The target is a RidA family protein from Alphaproteobacteria: MADIKRINSIKNRLSSAVIHNDTAYLSGQVPWDAQNESIEDQTLDVLTKIDQTLADAGTSKDKLLSATIWLTHMEDFDAFNTVWDRWIPEGCEPSRATVGAPLAQLKNHEFRIEIAVIAAI

The starting nanobody, numbered sequentially along its chain: QVQLVEYGGGSVQAGGYLRLSCVASGSISILKYMGWYRQAPGKERELVASIELFWDPKYADSVKGRFTISRDNAKNTVYLQMNSLKPEDTAVYYCAAKRIVGSKKMYWGQGTQVTVSS

Computed backbone of the complex, before any changes:
Amino acid sequence: MADIKRINSIKNRLSSAVIHNDTAYLSGQVPWDAQNESIEDQTLDVLTKIDQTLADAGTSKDKLLSATIWLTHMEDFDAFNTVWDRWIPEGCEPSRATVGAPLAQLKNHEFRIEIAVIAAI
Amino acid sequence: QVQLVEYGGGSVQAGGYLRLSCVASGSISILKYMGWYRQAPGKERELVASIELFWDPKYADSVKGRFTISRDNAKNTVYLQMNSLKPEDTAVYYCAAKRIVGSKKMYWGQGTQVTVSS
């Protein structure tokens, strides 16, 4: 039986990533540094942080299996894709769902995007 | 605020090579843009090479095929590998960067001298 490894845990709440059976499951990432910036800059923020968490888990975006994207405003879809398409290595696109949903708004913070990914190791 | 410090300048004979590096420090958010500019005596500062997150690098026509820009995001460092140097490359080379937050402000280094003798 494969062990479960947890990366960057917050006590009793979540881990940034959980590893089991050579698969990494990442928590949803929001654009903490690009709050209230454009959807393009928020996507850059999120994807940069996902790159770091994948590296911490011993993998990389060329091994993505699945991605779920939540957008606060579905009109952001094309602009989001412009950044996403540059980020994804050719031939390494994961399965993907992009859906509209209200996202957290905390103290004048506007999150326009959240992304959760699963990757092979 | 962001501080940029350039390294690697110096004197070299034509046909030689140099590698510049620029380290960013301070109140660093994500750096969405890093680039190299140069200014020769009596001339205006010009873009040499730049790199945005996730986009391919851009180069001035005069350096294409000879210079390569790269970045190491973990170290907040940008590099400029300069091969096949010519006397016309003699200039002060400046590092530049933009943060994702307040993304219109360009931060500049103090510059490093590159001298290419014939």

All structures and binding effects here are computed rather than measured, so they may be mistaken.

Q: What happens with serine in place of Leu53 and proline in place of Phe54, both in the nanobody's CDR2?

A: Predicted affinity decreases sharply. In the starting design, Phe54 rests against the target's Leu44, Leu47, Val83, Arg86 and Trp87, a largely hydrophobic patch, while Leu53 only grazes Leu44 and Thr48. The variant cannot be placed reliably on the target. Losing the aromatic ring is a plausible cause, though proline also constrains the backbone and serine may contribute.

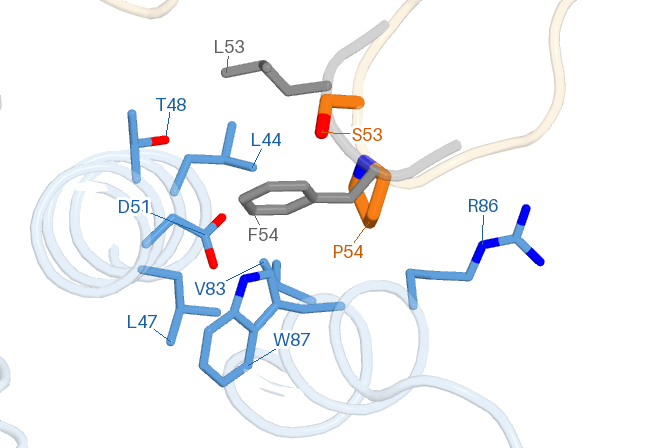
Proline in place of Phe54 and serine in place of Leu53, laid onto the earlier pose near the target's Leu44, Leu47, Arg86 and Trp87, with old side chains gray, new ones orange and target residues blue. These views use one predicted model apiece and draw its polar contacts as dashes; some don't hold up in repeat predictions, and the text doesn't count them.

Q: How about phenylalanine in place of Leu31 in CDR1, with asparagine in place of Gly102 in CDR3?

A: Predicted binding is essentially unchanged, and the starting design remains the incumbent. Neither residue at position 31 holds a contact with the target. Position 102 goes from brushing the target's Glu37 to forming a backbone hydrogen bond with it, for no evident benefit.

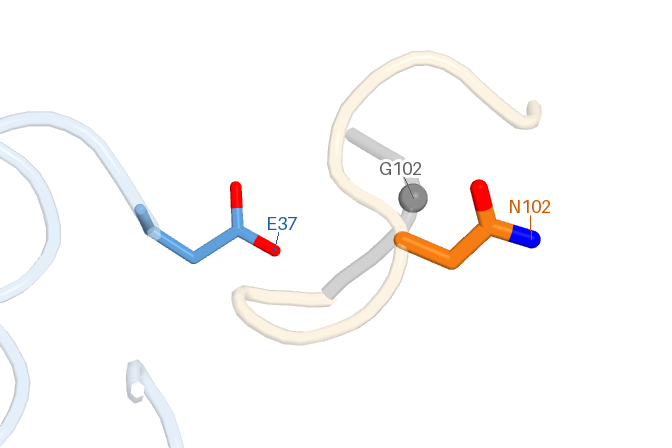
Asparagine in place of Gly102, beside the target's Glu37.

Q: What does tyrosine in place of Ser103 do in CDR3?

A: The variant is predicted to bind much worse. Ser103 makes only slight contact with the target's Asp41, yet with tyrosine there is no dependable model of the complex. A bulky ring may not fit where the loop approaches this helix.

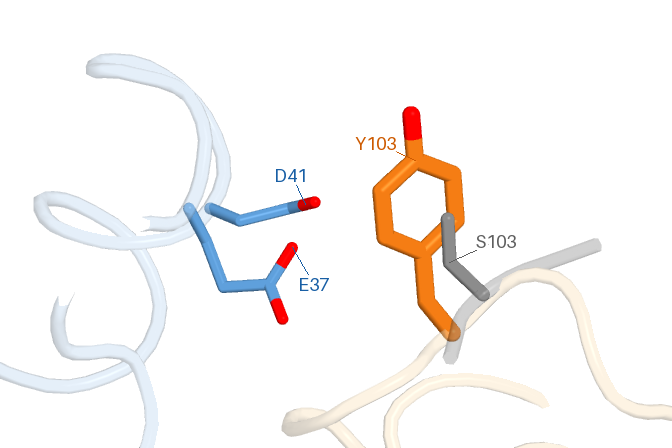
Tyrosine in place of Ser103, with the target's Glu37 and Asp41.

Q: What comes of isoleucine in place of Phe54 together with tyrosine in place of Asp56, both in CDR2?

A: Predicted binding is reduced. The pair removes both the ring on the hydrophobic patch and a salt bridge from Asp56 to the target's Arg86, and the variant's position is uncertain. Branched isoleucine may cover the patch less well than a flat ring, but the two changes cannot be separated.

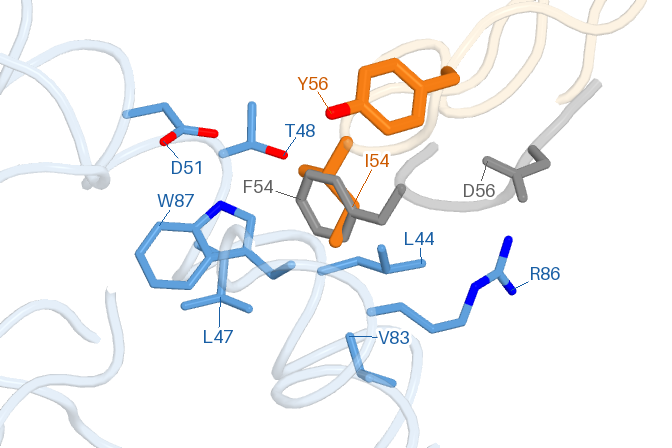
Isoleucine in place of Phe54 and tyrosine in place of Asp56, near the target's Leu44, Leu47, Arg86 and Trp87.

Q: And asparagine in place of Asp56 on its own?

A: This is predicted to bind better, and Asn56 joins the incumbent. The salt bridge to the target's Arg86 disappears and no lasting contact replaces it, so the contacts do not explain the gain. Charged groups pay a price for shedding water, and this bridge may not have repaid it.

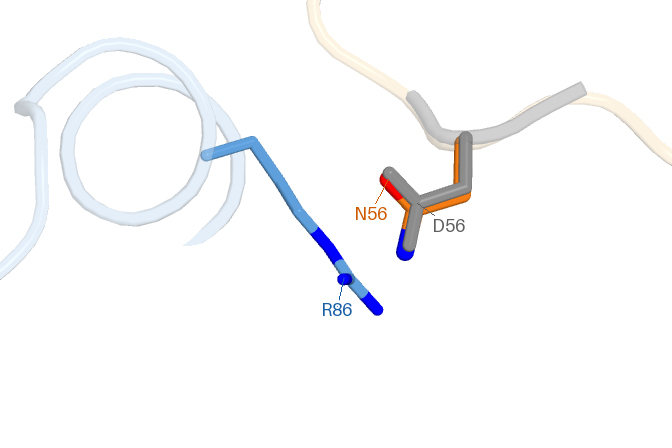
Asparagine in place of Asp56, with the target's Arg86.

Q: What is the effect of threonine in place of both Phe54 in CDR2 and Ile100 in CDR3?

A: The predicted effect is strongly negative. In the incumbent, Ile100 lies against the target's Ala34, Asp41, Leu44 and Asp45, sharing Leu44 with Phe54. Threonine is smaller and more polar than either, so the pair probably gives up much of the buried nonpolar surface. No clear binding arrangement emerges.

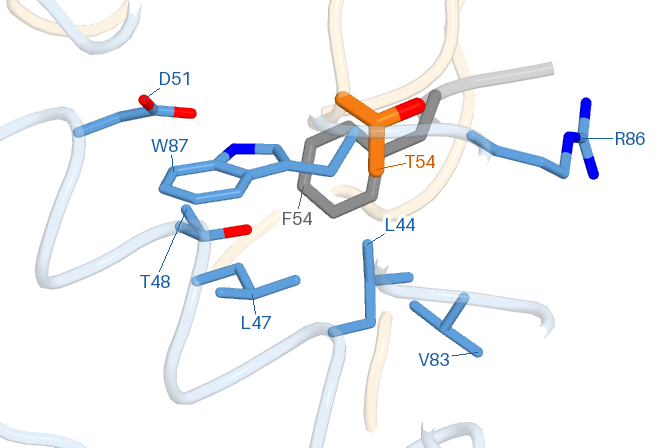
Threonine in place of Phe54, facing the target's Leu44, Leu47, Arg86 and Trp87.

Q: How does the design fare with asparagine in place of Lys32 in CDR1 and lysine in place of Trp55 in CDR2?

A: Predicted affinity decreases steeply. Lys32 forms a salt bridge with the target's Asp41 and leans on Leu44, while Trp55 lies against Arg86. The variant has no trustworthy placement. Asparagine lacks lysine's charge and reach, and a lysine at 55 could repel Arg86, so either change might be responsible.

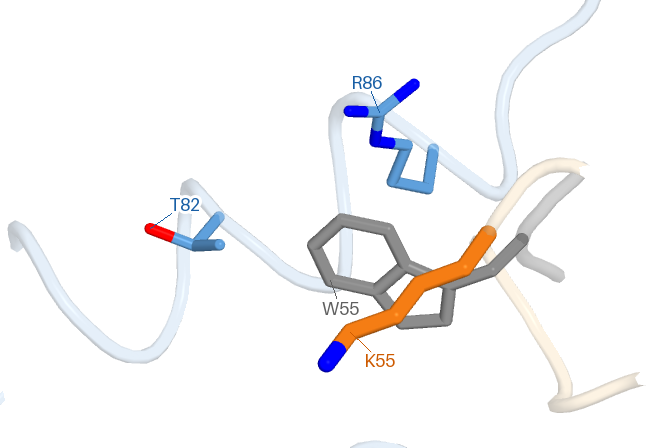
Lysine in place of Trp55, laid onto the earlier pose beside the target's Thr82 and Arg86.

Q: What follows from lysine in place of Asn56 in CDR2, with asparagine in place of Gly102 in CDR3?

A: Predicted binding is improved, and both changes carry forward. The contacts offer little explanation. Position 56 stays free of steady target contact, position 102 has a backbone hydrogen bond to the target's Glu37 before and after, and the nanobody's Val101 loses its contact with Asp33. Added positive charge might suit this acid-rich face of the target, but neither change is tested alone.

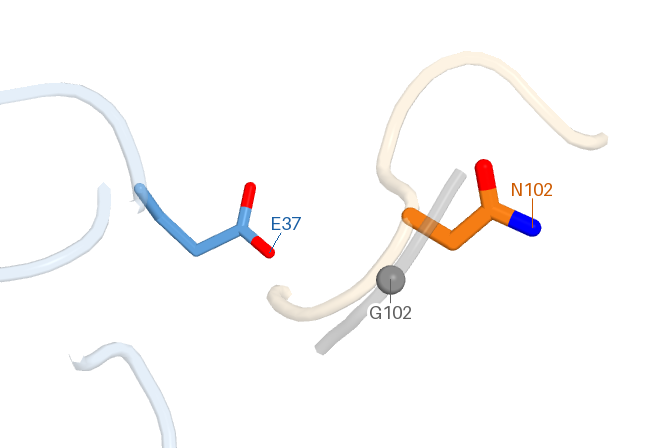
Asparagine in place of Gly102, next to the target's Glu37.

Q: What if the design takes asparagine in place of Lys32 and threonine in place of Phe54?

A: It is predicted to bind far worse than the incumbent. The charge that pairs with the target's Asp41 goes, along with the ring that covers Leu44, Leu47, Arg86 and Trp87, and the modelling cannot settle on a complex. Short polar side chains seem poor substitutes, although each has again been tried only alongside another change.

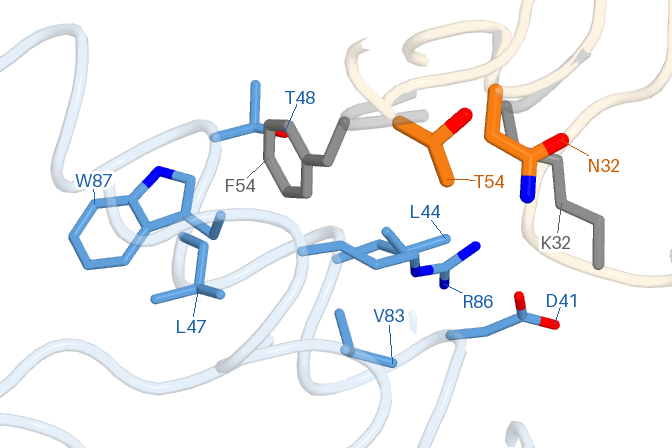
Threonine in place of Phe54 and asparagine in place of Lys32, laid onto the earlier pose near the target's Asp41, Leu44, Leu47 and Trp87.

Q: How does leucine in place of Ser29 in CDR1 work with glycine in place of Trp55 in CDR2?

A: Predicted affinity increases, and this pair enters the incumbent. Leu29 sits against the target's Asp33, which serine scarcely reached, while Gly55 gives up most of tryptophan's contact with Arg86.

Neighboring contacts shift too. The nanobody's Leu53 now rests on the target's Leu44 and makes a backbone hydrogen bond to Arg86, and Val101 meets Glu37, though Asn102 loses its hydrogen bond to that residue. Flexible glycine may let CDR2 settle closer, but the gain belongs to the pair.

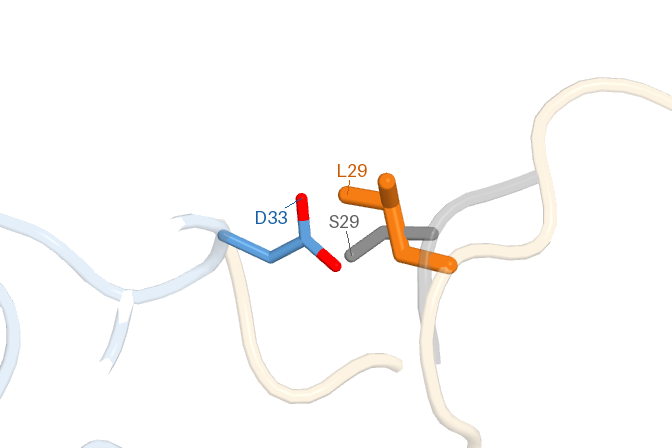
Leucine in place of Ser29, beside the target's Asp33.

Q: What about tyrosine in place of Lys32 in CDR1 and glutamine in place of Asn102 in CDR3?

A: Together they are expected to reduce affinity greatly, and the variant's placement is unresolved. Tyrosine offers nonpolar surface but cannot reproduce the salt bridge to the target's Asp41. Since Asn102 only skims Glu37, losing Lys32 is the likelier cause, though this round does not isolate it.

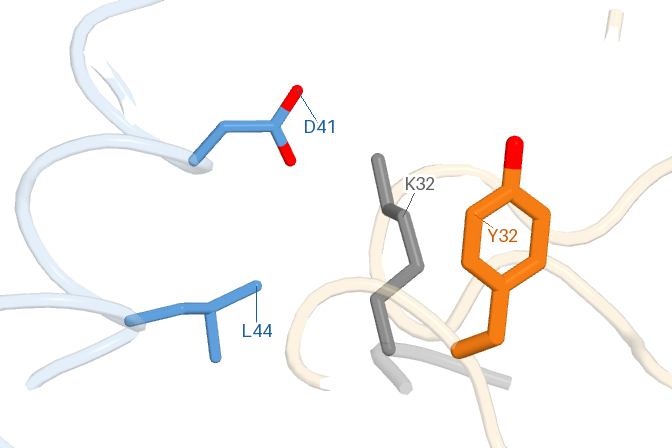
Tyrosine in place of Lys32, with the target's Asp41 and Leu44.

Q: What does lysine in place of Ile100 do by itself?

A: Predicted binding is severely reduced. With the target's Asp41 and Asp45 so close, a positive charge might look attractive, but no convincing complex is found. Isoleucine also contacts Ala34 and Leu44, which suggests that the site calls for compact nonpolar bulk despite the surrounding acids.

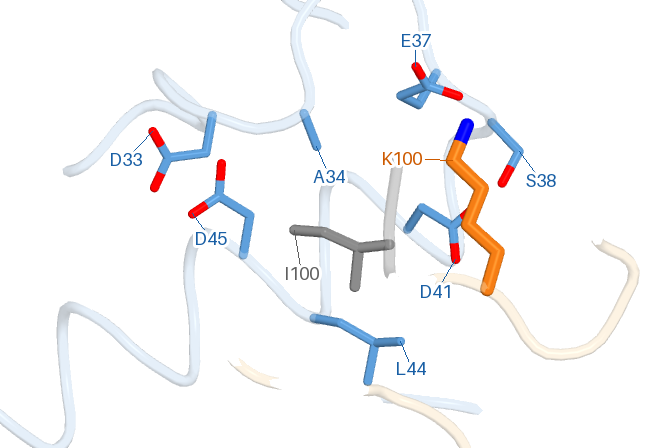
Lysine in place of Ile100, laid onto the earlier pose among the target's Ala34, Asp41, Leu44 and Asp45.

Q: In CDR2, what results from phenylalanine in place of Gly55 and aspartate in place of Lys56?

A: The predicted effect is negative and large. Phe55 lies against the target's Arg86 and Phe54 picks up Val83, but Asp56 forms no stable contact. Meanwhile, the nanobody's Glu52 loses a salt bridge to Arg86, and Leu53 loses both its backbone hydrogen bond to Arg86 and its contact with Leu44. A ring at 55 may keep the loop from seating closely, and the charge reversal at 56 could add to the cost.

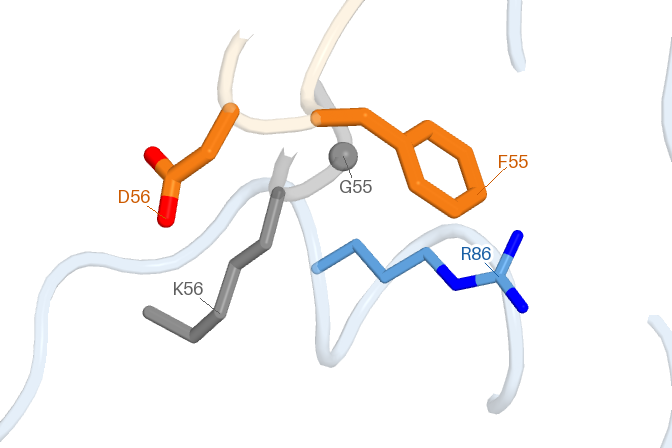
Phenylalanine in place of Gly55 and aspartate in place of Lys56, near the target's Arg86.

Q: What happens with tyrosine in place of Phe54, which adds just a hydroxyl group?

A: The design is predicted to bind worse. Tyr54 keeps contact with the target's Leu44, Arg86 and Trp87 and gains hydrogen bonds to Thr48 and Asp51, but loses Leu47. Elsewhere, the nanobody's Lys32 comes off Leu44 and Val101 comes off Glu37. Accommodating the hydroxyl seems to cost more in close packing than the hydrogen bonds return.

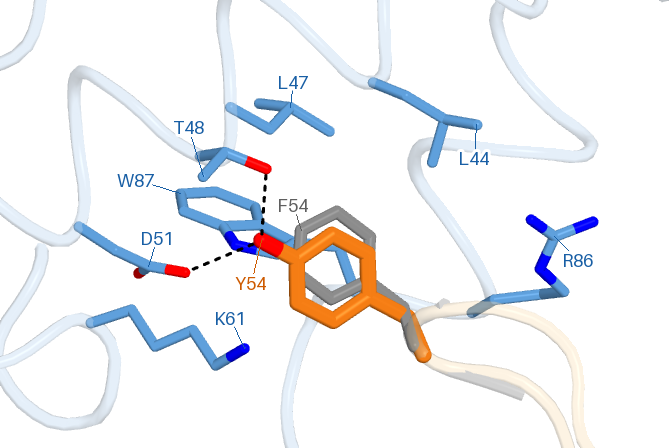
Tyrosine in place of Phe54, with the target's Leu44, Leu47, Thr48, Asp51, Arg86 and Trp87.

Q: And tyrosine in place of Ile100?

A: Predicted affinity decreases substantially, with no reliable picture of how the variant would sit. The space that isoleucine fills between the target's Ala34, Asp41, Leu44 and Asp45 may be too tight for a ring. As with lysine, a longer side chain with a polar tip appears to fit poorly.

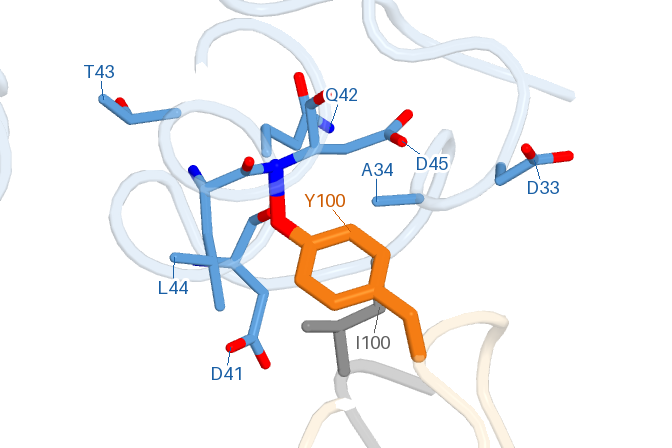
Tyrosine in place of Ile100, near the target's Ala34, Asp41, Leu44 and Asp45.

Q: What is the outcome with leucine in place of Phe54 and threonine in place of Asn102?

A: This combination is expected to reduce affinity considerably, and its position on the target is uncertain. Leucine is hydrophobic but lacks the broad face that phenylalanine presents to the target's Leu44, Leu47, Arg86 and Trp87. Asn102 has little contact with Glu37 to lose, though threonine could still alter the shape of CDR3.

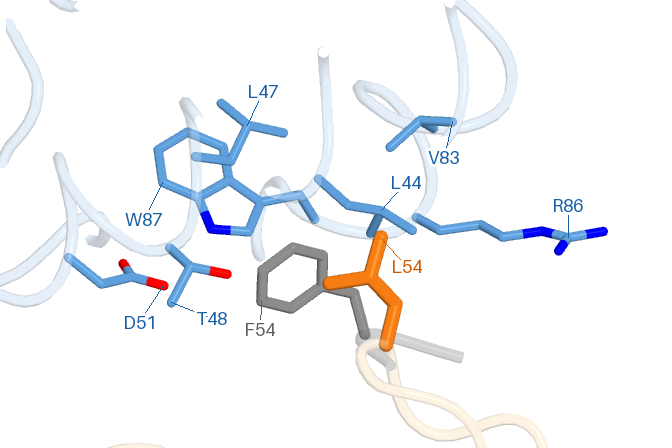
Leucine in place of Phe54, facing the target's Leu44, Leu47, Arg86 and Trp87.

The best design overall is the incumbent from the tenth round: QVQLVEYGGGSVQAGGYLRLSCVASGSILILKYMGWYRQAPGKERELVASIELFGKPKYADSVKGRFTISRDNAKNTVYLQMNSLKPEDTAVYYCAAKRIVNSKKMYWGQGTQVTVSS

It carries leucine in place of Ser29, glycine in place of Trp55, lysine in place of Asp56 and asparagine in place of Gly102. It is predicted to bind far better than the starting nanobody, with moderate confidence in the modelled interface.

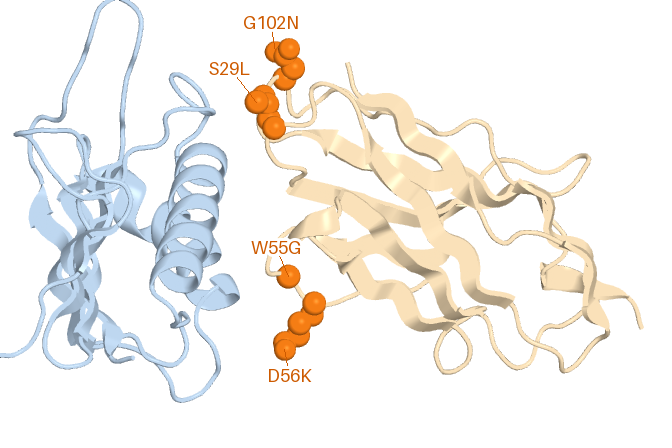
The final complex, with the target pale blue, the nanobody pale orange and the side chains that differ from the start as orange spheres.

For this target, the predictions favor nonpolar side chains gathered around its helical residue Leu44. On the binder, that means phenylalanine at 54, reaching Leu47, Arg86 and Trp87 as well, and compact isoleucine at 100, wedged among Ala34, Asp41, Leu44 and Asp45. They also favor keeping Lys32 paired with the target's Asp41, although its replacements were all tested with other changes. The binder's Ile30 adds contact with Asp45 and Thr48, and little Ser103 hydrogen bonds to Asp41 in the final model.

At the edges, the predictions favor the combination of leucine at 29, against the target's Asp33, and glycine at 55, with the binder's Glu52 and Leu53 engaging Arg86. Position 56 does better with asparagine or lysine than with aspartate. The things to avoid are lysine or tyrosine at 100, a bulky ring at 103, an aromatic at 55 combined with an acid at 56, and trading the close fit of Phe54 for extra hydrogen bonds.